# Designing a minibinder for a pterin-4-alpha-carbinolamine dehydratase

A strand edge offers a binder backbone hydrogen bonds, but water already satisfies those well. On this putative bacterial pterin-4-alpha-carbinolamine dehydratase, the edge lay among greasy patches and acidic side chains, so a partner had to cover the former while accommodating the latter.

Target sequence: MSQLLTDGEIDAALAELPHWHRAGRSLVRTIEAPTFPDAIALVDRVAVVAEEANHHPDIDIRWRKVTFALSTHSAGGITESDPALARRIDEEARHSGP

Starting 71-residue minibinder: MNIIPKIVPLKNGDELLFFFRKQEDGSYRLIDAKRKRKDGTVEKRPALDRIRFASYEEALMFVFLQAKRLN

Predicted structure:
């Protein structure tokens, strides 16, 4: 069972996640891909990672811009699963380049 | 309830099935995606109620790209 992180724990996690910010009960990052097909390819790779982790982001797609919002809905906020998924998403974002 | 199905045949006889719901803000949420194999088996794609497109054009382009990848 995942427990909600305290505000201090969230701040500590965000210090190591410079591309992410807190928005309410979520951690959020927007990634702009070079093209729409690249944005979809990123989403496809993240979907595989999310399934492996059994933890899924909310995904908003607007052409080349993909916004990932991470929250543990069953807990009503941010748990340790959310920064963990953020790190996996960052890894996939780096692999979309060369 | 505005559920909009999109069914796309693949070259190998499989079908991709996508189901979208139009939101009040004009966005489209992907609420289900399935692959129906030509032998009759159906494969669900999990966690699909978490993807939202700003417009229908983007949702259709997504469907097109999924079919292209599998053809």
């Amino acid at each position: 069972m995942s427990q909600l992180l305290t505000d201090g724990e969230i701040d500590a996690a965000l210090a190591e996640l410079p591309h992410w910010h807190r928005a309410g009960r979520s951690l959020v990052r927007t990634i702009e891909a070079p093209t729409f097909p690249d944005a979809i390819a990123l989403v496809d790779r993240v979907a595989v990672v999310a399934e492996e982790a059994n933890h899924h982001p909310d995904i908003d797609i607007r052409w080349r811009k993909v916004t990932f919002a991470l929250s543990t809905h069953s807990a009503g906020g941010i748990t340790e699963s959310d920064p963990a998924l953020a790190r996996r998403i960052d890894e996939e974002a780096r692999h979309s380049g060369p | 309830m505005n559920i909009i199905p999109k069914i796309v045949p693949l070259k190998n006889g499989d079908e991709l099935l996508f189901f979208f719901r139009k939101q009040e803000d004009g966005s489209y949420r992907l609420i289900d995606a399935k692959r129906k194999r030509k032998d009759g088996t159906v494969e669900k794609r999990p966690a699909l109620d978490r993807i939202r497109f700003a417009s229908y054009e983007e949702a259709l382009m997504f469907v097109f790209l999924q079919a292209k990848r599998l053809n």

The starting binder paired a strand with target I59 and I61 and laid its helix across target F36, P37 and I40. All structures and outcomes here were computed, and none was tested experimentally. Mutations always refer to the binder, and each variant was compared with the parent sequence, the best design up to that point.

## P46F + E57R

Loop residue P46 rested against target E51, and helix residue E57 against target W63. Replacing both left predicted affinity about unchanged. F46 only grazed target E51 and R57 had no lasting partner, suggesting that neither original contact mattered much.

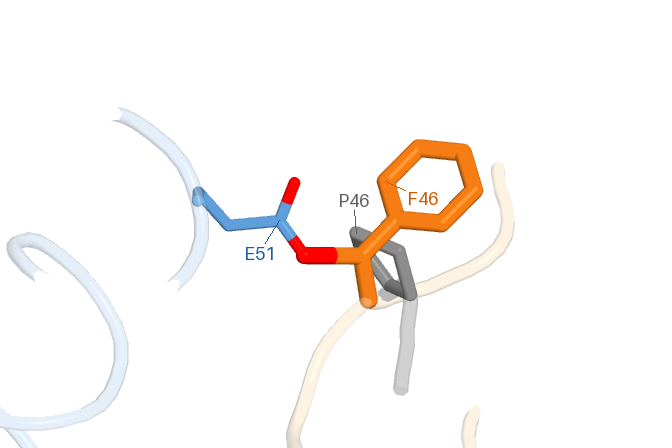
P46F beside target E51, with the old side chain gray, the new one orange and target residues blue. Here and below, any dashes link polar atoms that lie close in one sampled model; the text counts only contacts that most of the models share.

## R50I + F53L

R50, just before the pairing strand, lay against target H56 and P57 and bonded to the backbone of target I59; F53 touched target I61. The variant was predicted to impair binding. I50 kept the backbone bond but shifted against target D58, while L53 still reached target I61. Placing a hydrocarbon beside a carboxylate may have been costly.

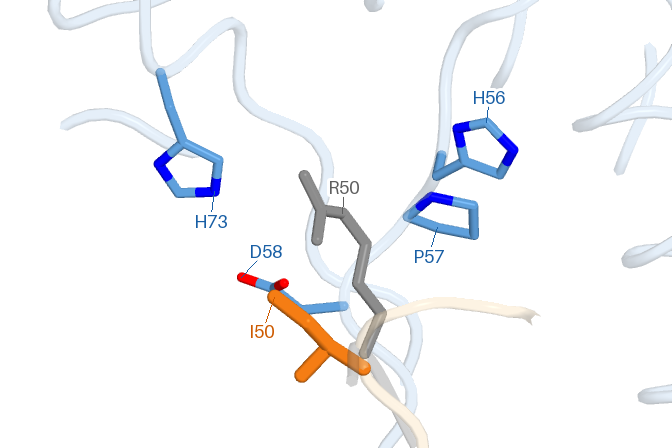
R50I with target H56, P57, D58 and H73.

## E58A + A59L

In the helix, E58 contacted target F36, R62 and W63 and hydrogen-bonded to that tryptophan's backbone; A59 had no steady partner. Predicted affinity fell sharply, and no reliable complex emerged. Alanine may have been too short to cover the aromatic patch, or leucine may have crowded the binder's fold.

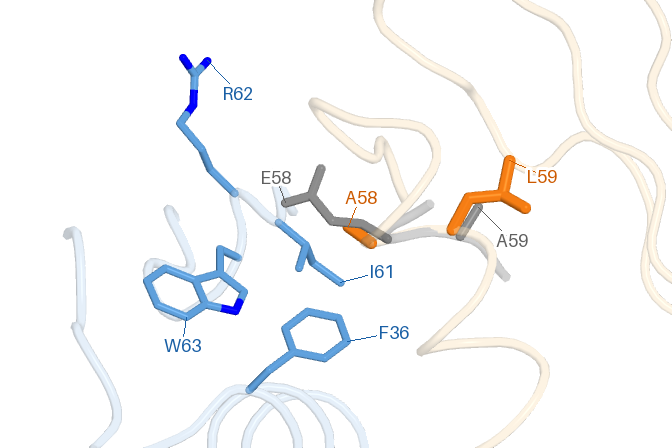
E58A + A59L near target F36, I61, R62 and W63.

## R45M + L48Y

Neither loop residue, R45 or L48, consistently touched the target. This pair was predicted to improve binding and entered the parent sequence. M45 stayed clear, but Y48 hydrogen-bonded to target D44 and covered target A47, while binder R50 gained contact with target D58. Tyrosine was the likelier contributor, its ring suiting alanine and its hydroxyl suiting aspartate.

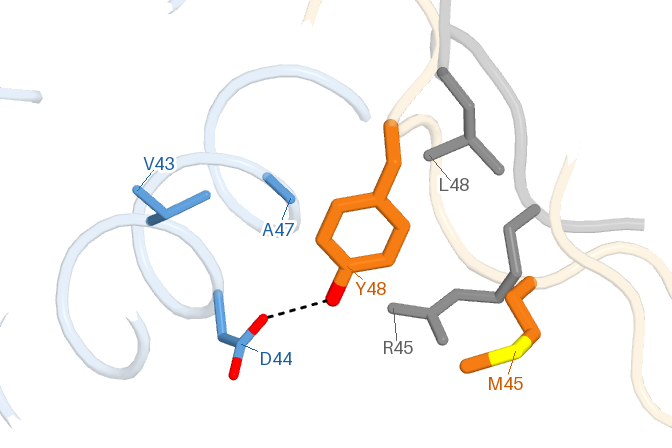
L48Y + R45M with target V43, D44 and A47.

## R50V + M61V

R50 now also formed a salt bridge with target D58 and a hydrogen bond to target H73, while helix residue M61 touched target F36 and W63. The mutations were expected to hurt badly. The binder's placement became uncertain, plausibly because valine offered neither arginine's charge nor methionine's reach.

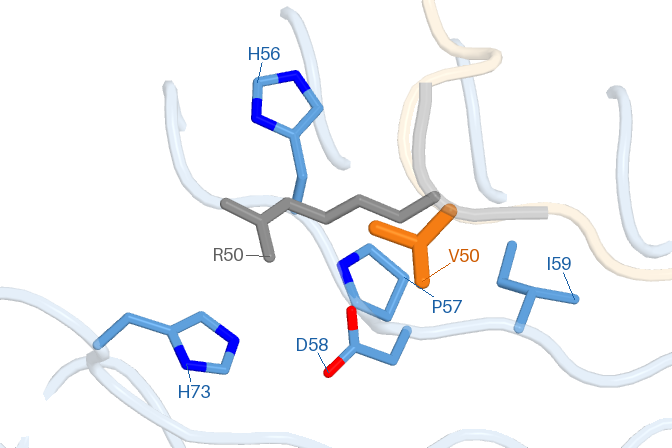
R50V, laid onto the earlier design's pose, with target H56, P57, D58, I59 and H73.

## F62L + L65Y

On the helix, F62 sat against target I40, and L65 against target F36, P37 and I40. This variant was predicted to be very harmful and found no convincing position. Shrinking one side chain while enlarging its neighbor probably spoiled the fit to this hydrophobic surface.

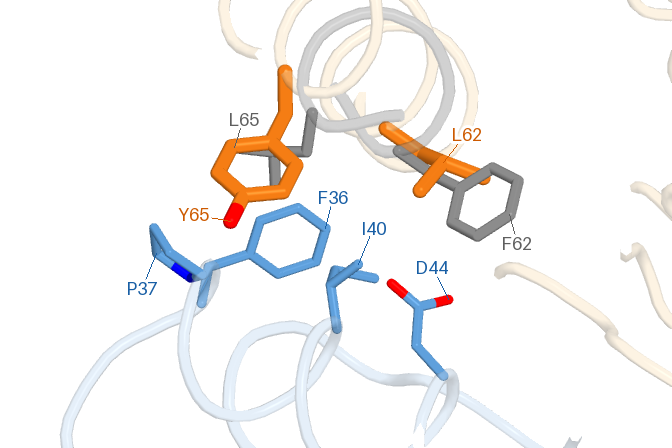
L65Y + F62L with target F36, P37, I40 and D44.

## R52N + F62V + Q66H

Strand residue R52 paired with the backbone of target I59 and I61 and formed a salt bridge with target D60. F62 touched target I40, and Q66 hydrogen-bonded to target D44. Predicted affinity dropped steeply, leaving no dependable geometry. With strand and helix altered together, the cause could not be separated.

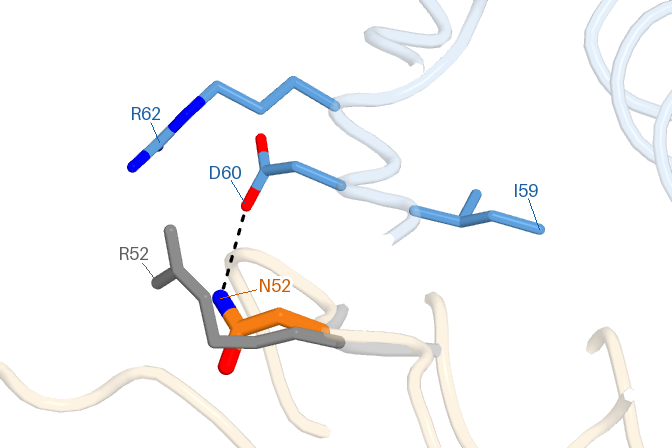
R52N with target I59, D60 and R62.

## I51N + E58D

I51 lay on target I59 and I61, and E58 reached target F36, R62 and W63. The pair was expected to reduce affinity greatly, and the model could not settle on a complex. Asparagine likely suited the isoleucines poorly, and aspartate may have brought charge to the aromatic patch without enough reach.

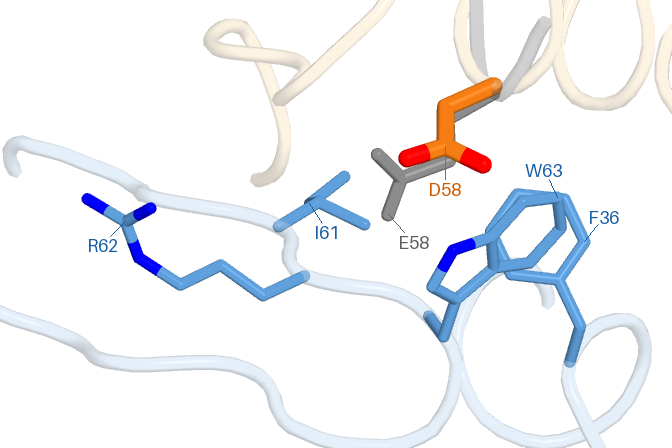
E58D, laid onto the earlier design's pose, with target F36, I61, R62 and W63.

## K6R + E24K

K6, in the first strand, and E24, in a loop, lay outside the interface. Predicted affinity rose, and both mutations were carried forward. Neither new residue held a target contact, so the interface did not explain the gain.

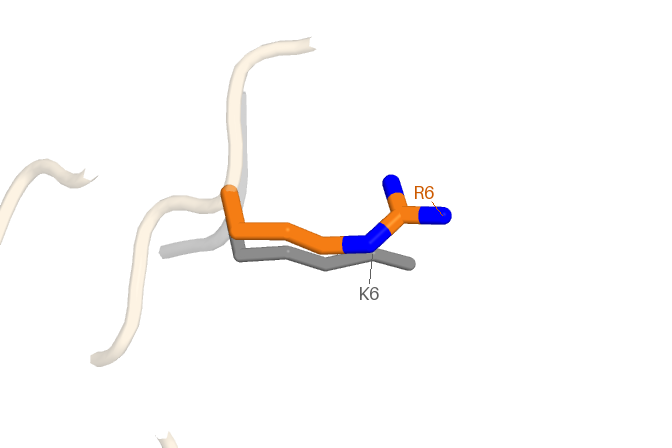
K6R, with no target residue close enough to draw.

## P46D + A54D + F62I

P46 touched target E51, and F62 touched target I40. A54, just past the strand, bonded to the backbone of target I61 and leaned on target R62. The combination was predicted to impair binding severely, with no trustworthy arrangement. Added acids near an acidic site, or loss of the phenyl ring, could have been responsible.

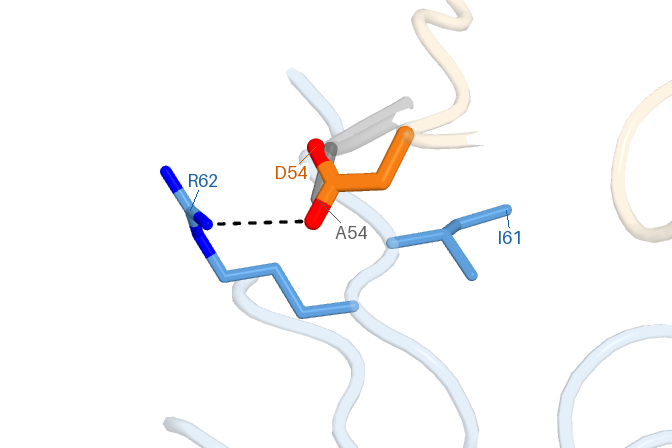
A54D beside target I61 and R62.

## R50D + E57V

R50 engaged target D58 and H73, among others, and E57 touched target W63. A large fall in affinity was predicted, and docking was uncertain. Since position 57 had tolerated an earlier change, repulsion between D50 and target D58 seemed the likelier cause.

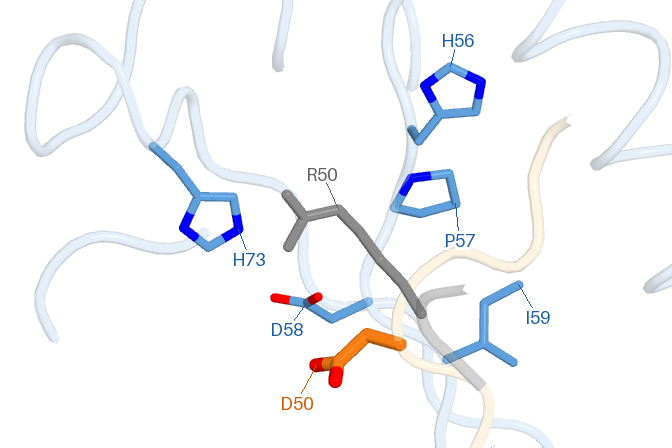
R50D, laid onto the earlier design's pose, with target H56, P57, D58, I59 and H73.

## A54L + Q66R

A54 contacted target I61 and R62, while Q66 hydrogen-bonded to target D44. These mutations were expected to hurt considerably. Yet L54 retained its contacts, R66 formed a salt bridge with target D44, and binder E58 gained a hydrogen bond to target W63. Binder A47 lost contact with target A47, but that hardly explained so large a decline.

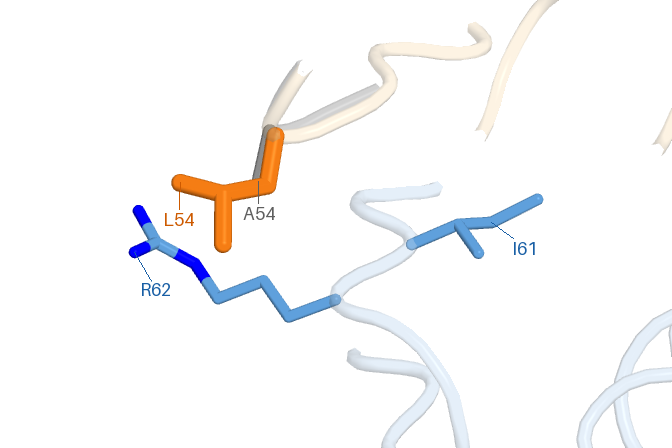
A54L beside target I61 and R62.

## I51V + R52A

I51 covered target I59 and I61, and R52 paired with their backbone. Shortening both was predicted to be strongly harmful. V51 and A52 preserved those interactions, although binder E58 lost touch with target R62. Backbone pairing apparently was not enough without substantial side chains around it.

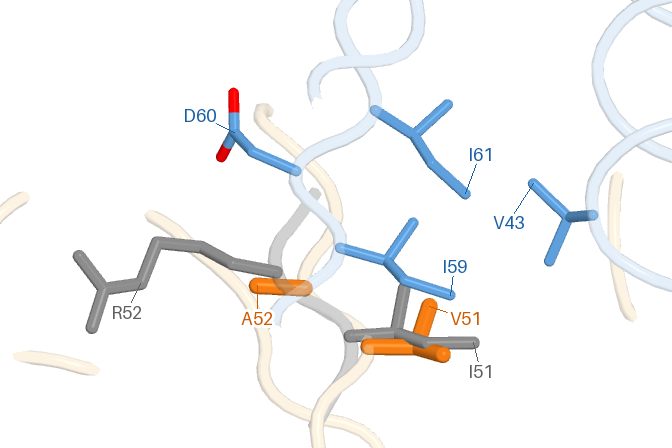
R52A + I51V with target V43, I59, D60 and I61.

## Q23E + D49T + E58L

Strand residue Q23 and loop residue D49 had no steady partners; E58 lay against target F36, R62 and W63. The variant was expected to enhance affinity and became the parent sequence. E23 and T49 stayed off the target, while L58 kept the packing without the hydrogen bond to target W63. Binder R52 also came close to the like-charged target R62. Leucine plausibly covered the aromatic patch without burying a charge, though its contribution was not isolated.

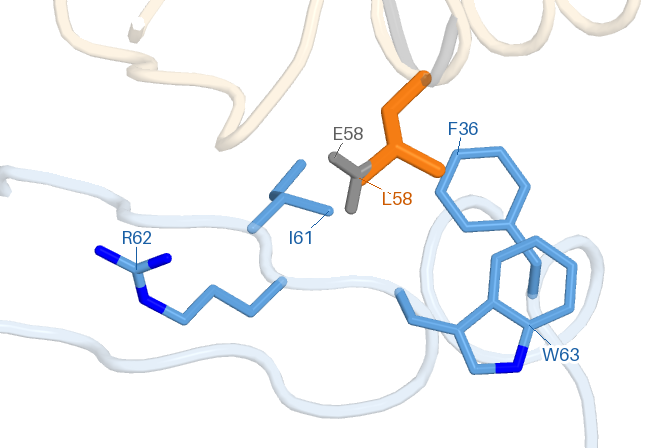
E58L with target F36, I61, R62 and W63.

## R50G + L65A

R50 bonded to target H56, D58, I59 and H73, and L65 covered target F36, P37 and I40. Predicted affinity fell heavily. G50 merely brushed target I59, and A65 scarcely reached target I40. New packing of binder Y48 on target V43 and binder R52 on target D60 apparently could not compensate.

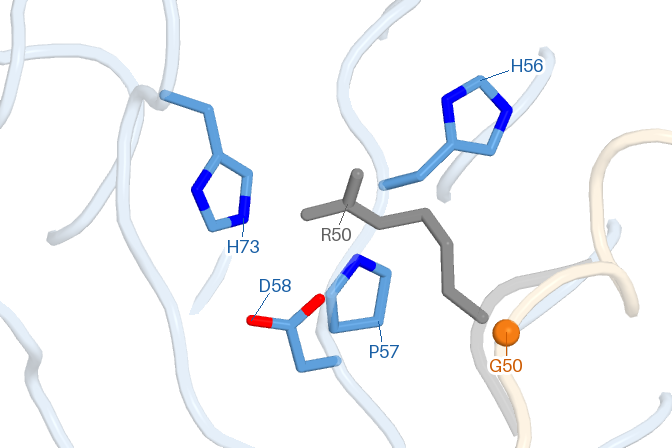
R50G with target H56, P57, D58 and H73.

## R50Y + F62V

R50 held its polar network around target D58, and F62 rested on target I40. The pair was predicted to impair binding greatly and yielded no credible complex. Tyrosine could not supply the salt bridge, and valine probably covered less of the target helix.

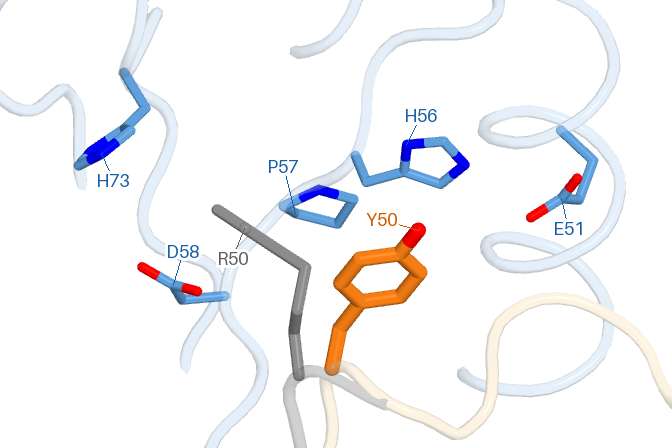
R50Y with target E51, H56, P57, D58 and H73.

## P46I + R50E

P46 lay against target E51, and R50 paired its charge with target D58. This variant was expected to reduce affinity markedly. I46 moved onto target A47, and binder R69 lost its packing on target D44. E50 kept the backbone bond to target I59 but faced the like charge of target D58, the most plausible source of the loss.

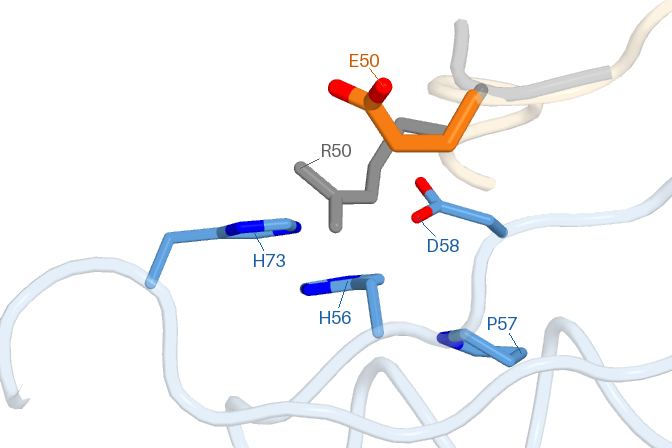
R50E with target H56, P57, D58 and H73.

## I51L + A54Y

I51 touched target I59 and I61, and A54 touched target I61 and R62. The mutations were predicted to be harmless but no improvement, so the parent sequence stayed. L51 additionally reached target V43, Y54 kept alanine's contacts, and binder R52 no longer approached target R62. Bulk at position 54 alone therefore seemed unlikely to explain the earlier result with A54L + Q66R.

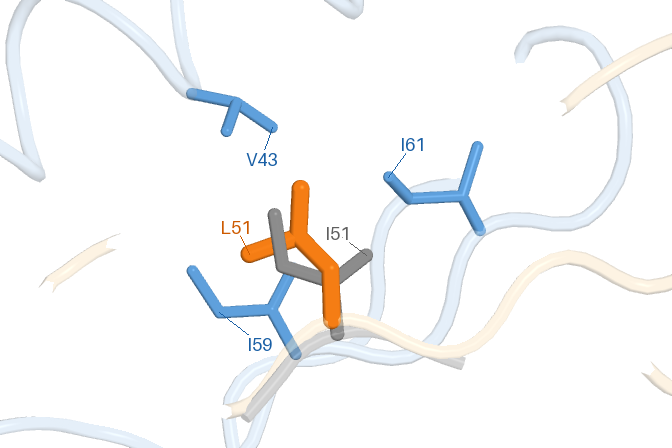
I51L with target V43, I59 and I61.

## Y48N + R52Y + A54V

Y48 engaged target D44 and A47, R52 added a salt bridge with target D60 to its strand pairing, and A54 contacted target I61 and R62. Predicted affinity fell substantially. N48 switched to target H56 and P57, Y52 kept only the backbone pairing, and V54 retained its contacts. Binder R50 also lost target H73, and binder R69 its packing on target D44. Losing partners for the target's acids probably contributed.

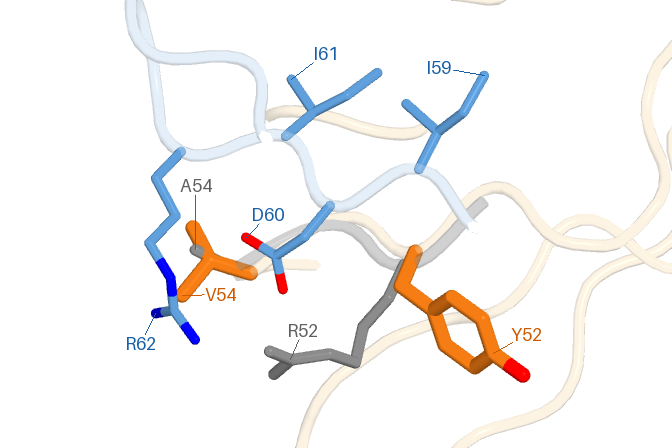
R52Y + A54V with target I59, D60, I61 and R62.

## The final design

The best design carried K6R + Q23E + E24K + R45M + L48Y + D49T + E58L. It was predicted to bind far better than the starting sequence, with a confidently modelled interface.

Final sequence: MNIIPRIVPLKNGDELLFFFRKEKDGSYRLIDAKRKRKDGTVEKMPAYTRIRFASYELALMFVFLQAKRLN

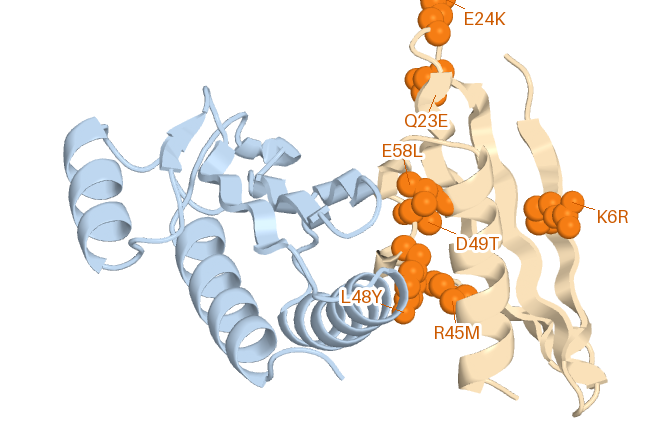
The whole final complex, with the target pale blue, the binder pale orange and side chains that differ from the start as orange spheres.

## What this target wants

The predictions favored backbone pairing from binder positions 50, 52 and 54 to target I59 and I61, supported by isoleucine or leucine at 51. Beside it, they favored arginines at binder 50 and 52, facing target D58 and D60.

On the helix, the preferred face was hydrophobic: binder L58 and M61 against target F36 and W63, with binder F62 and L65 covering target I40 and its surroundings. Target D44 was met by binder Y48, Q66 and R69, although R69 was never varied. Binder positions 46, 54 and 57 tolerated some substitutions.

The predictions argued against acids at binder 50, a polar residue at 51, and smaller side chains on the hydrophobic face. Every variant that replaced binder R50, R52 or F62 was predicted to bind less well, but mutations always came in groups, so each positional preference remained an inference.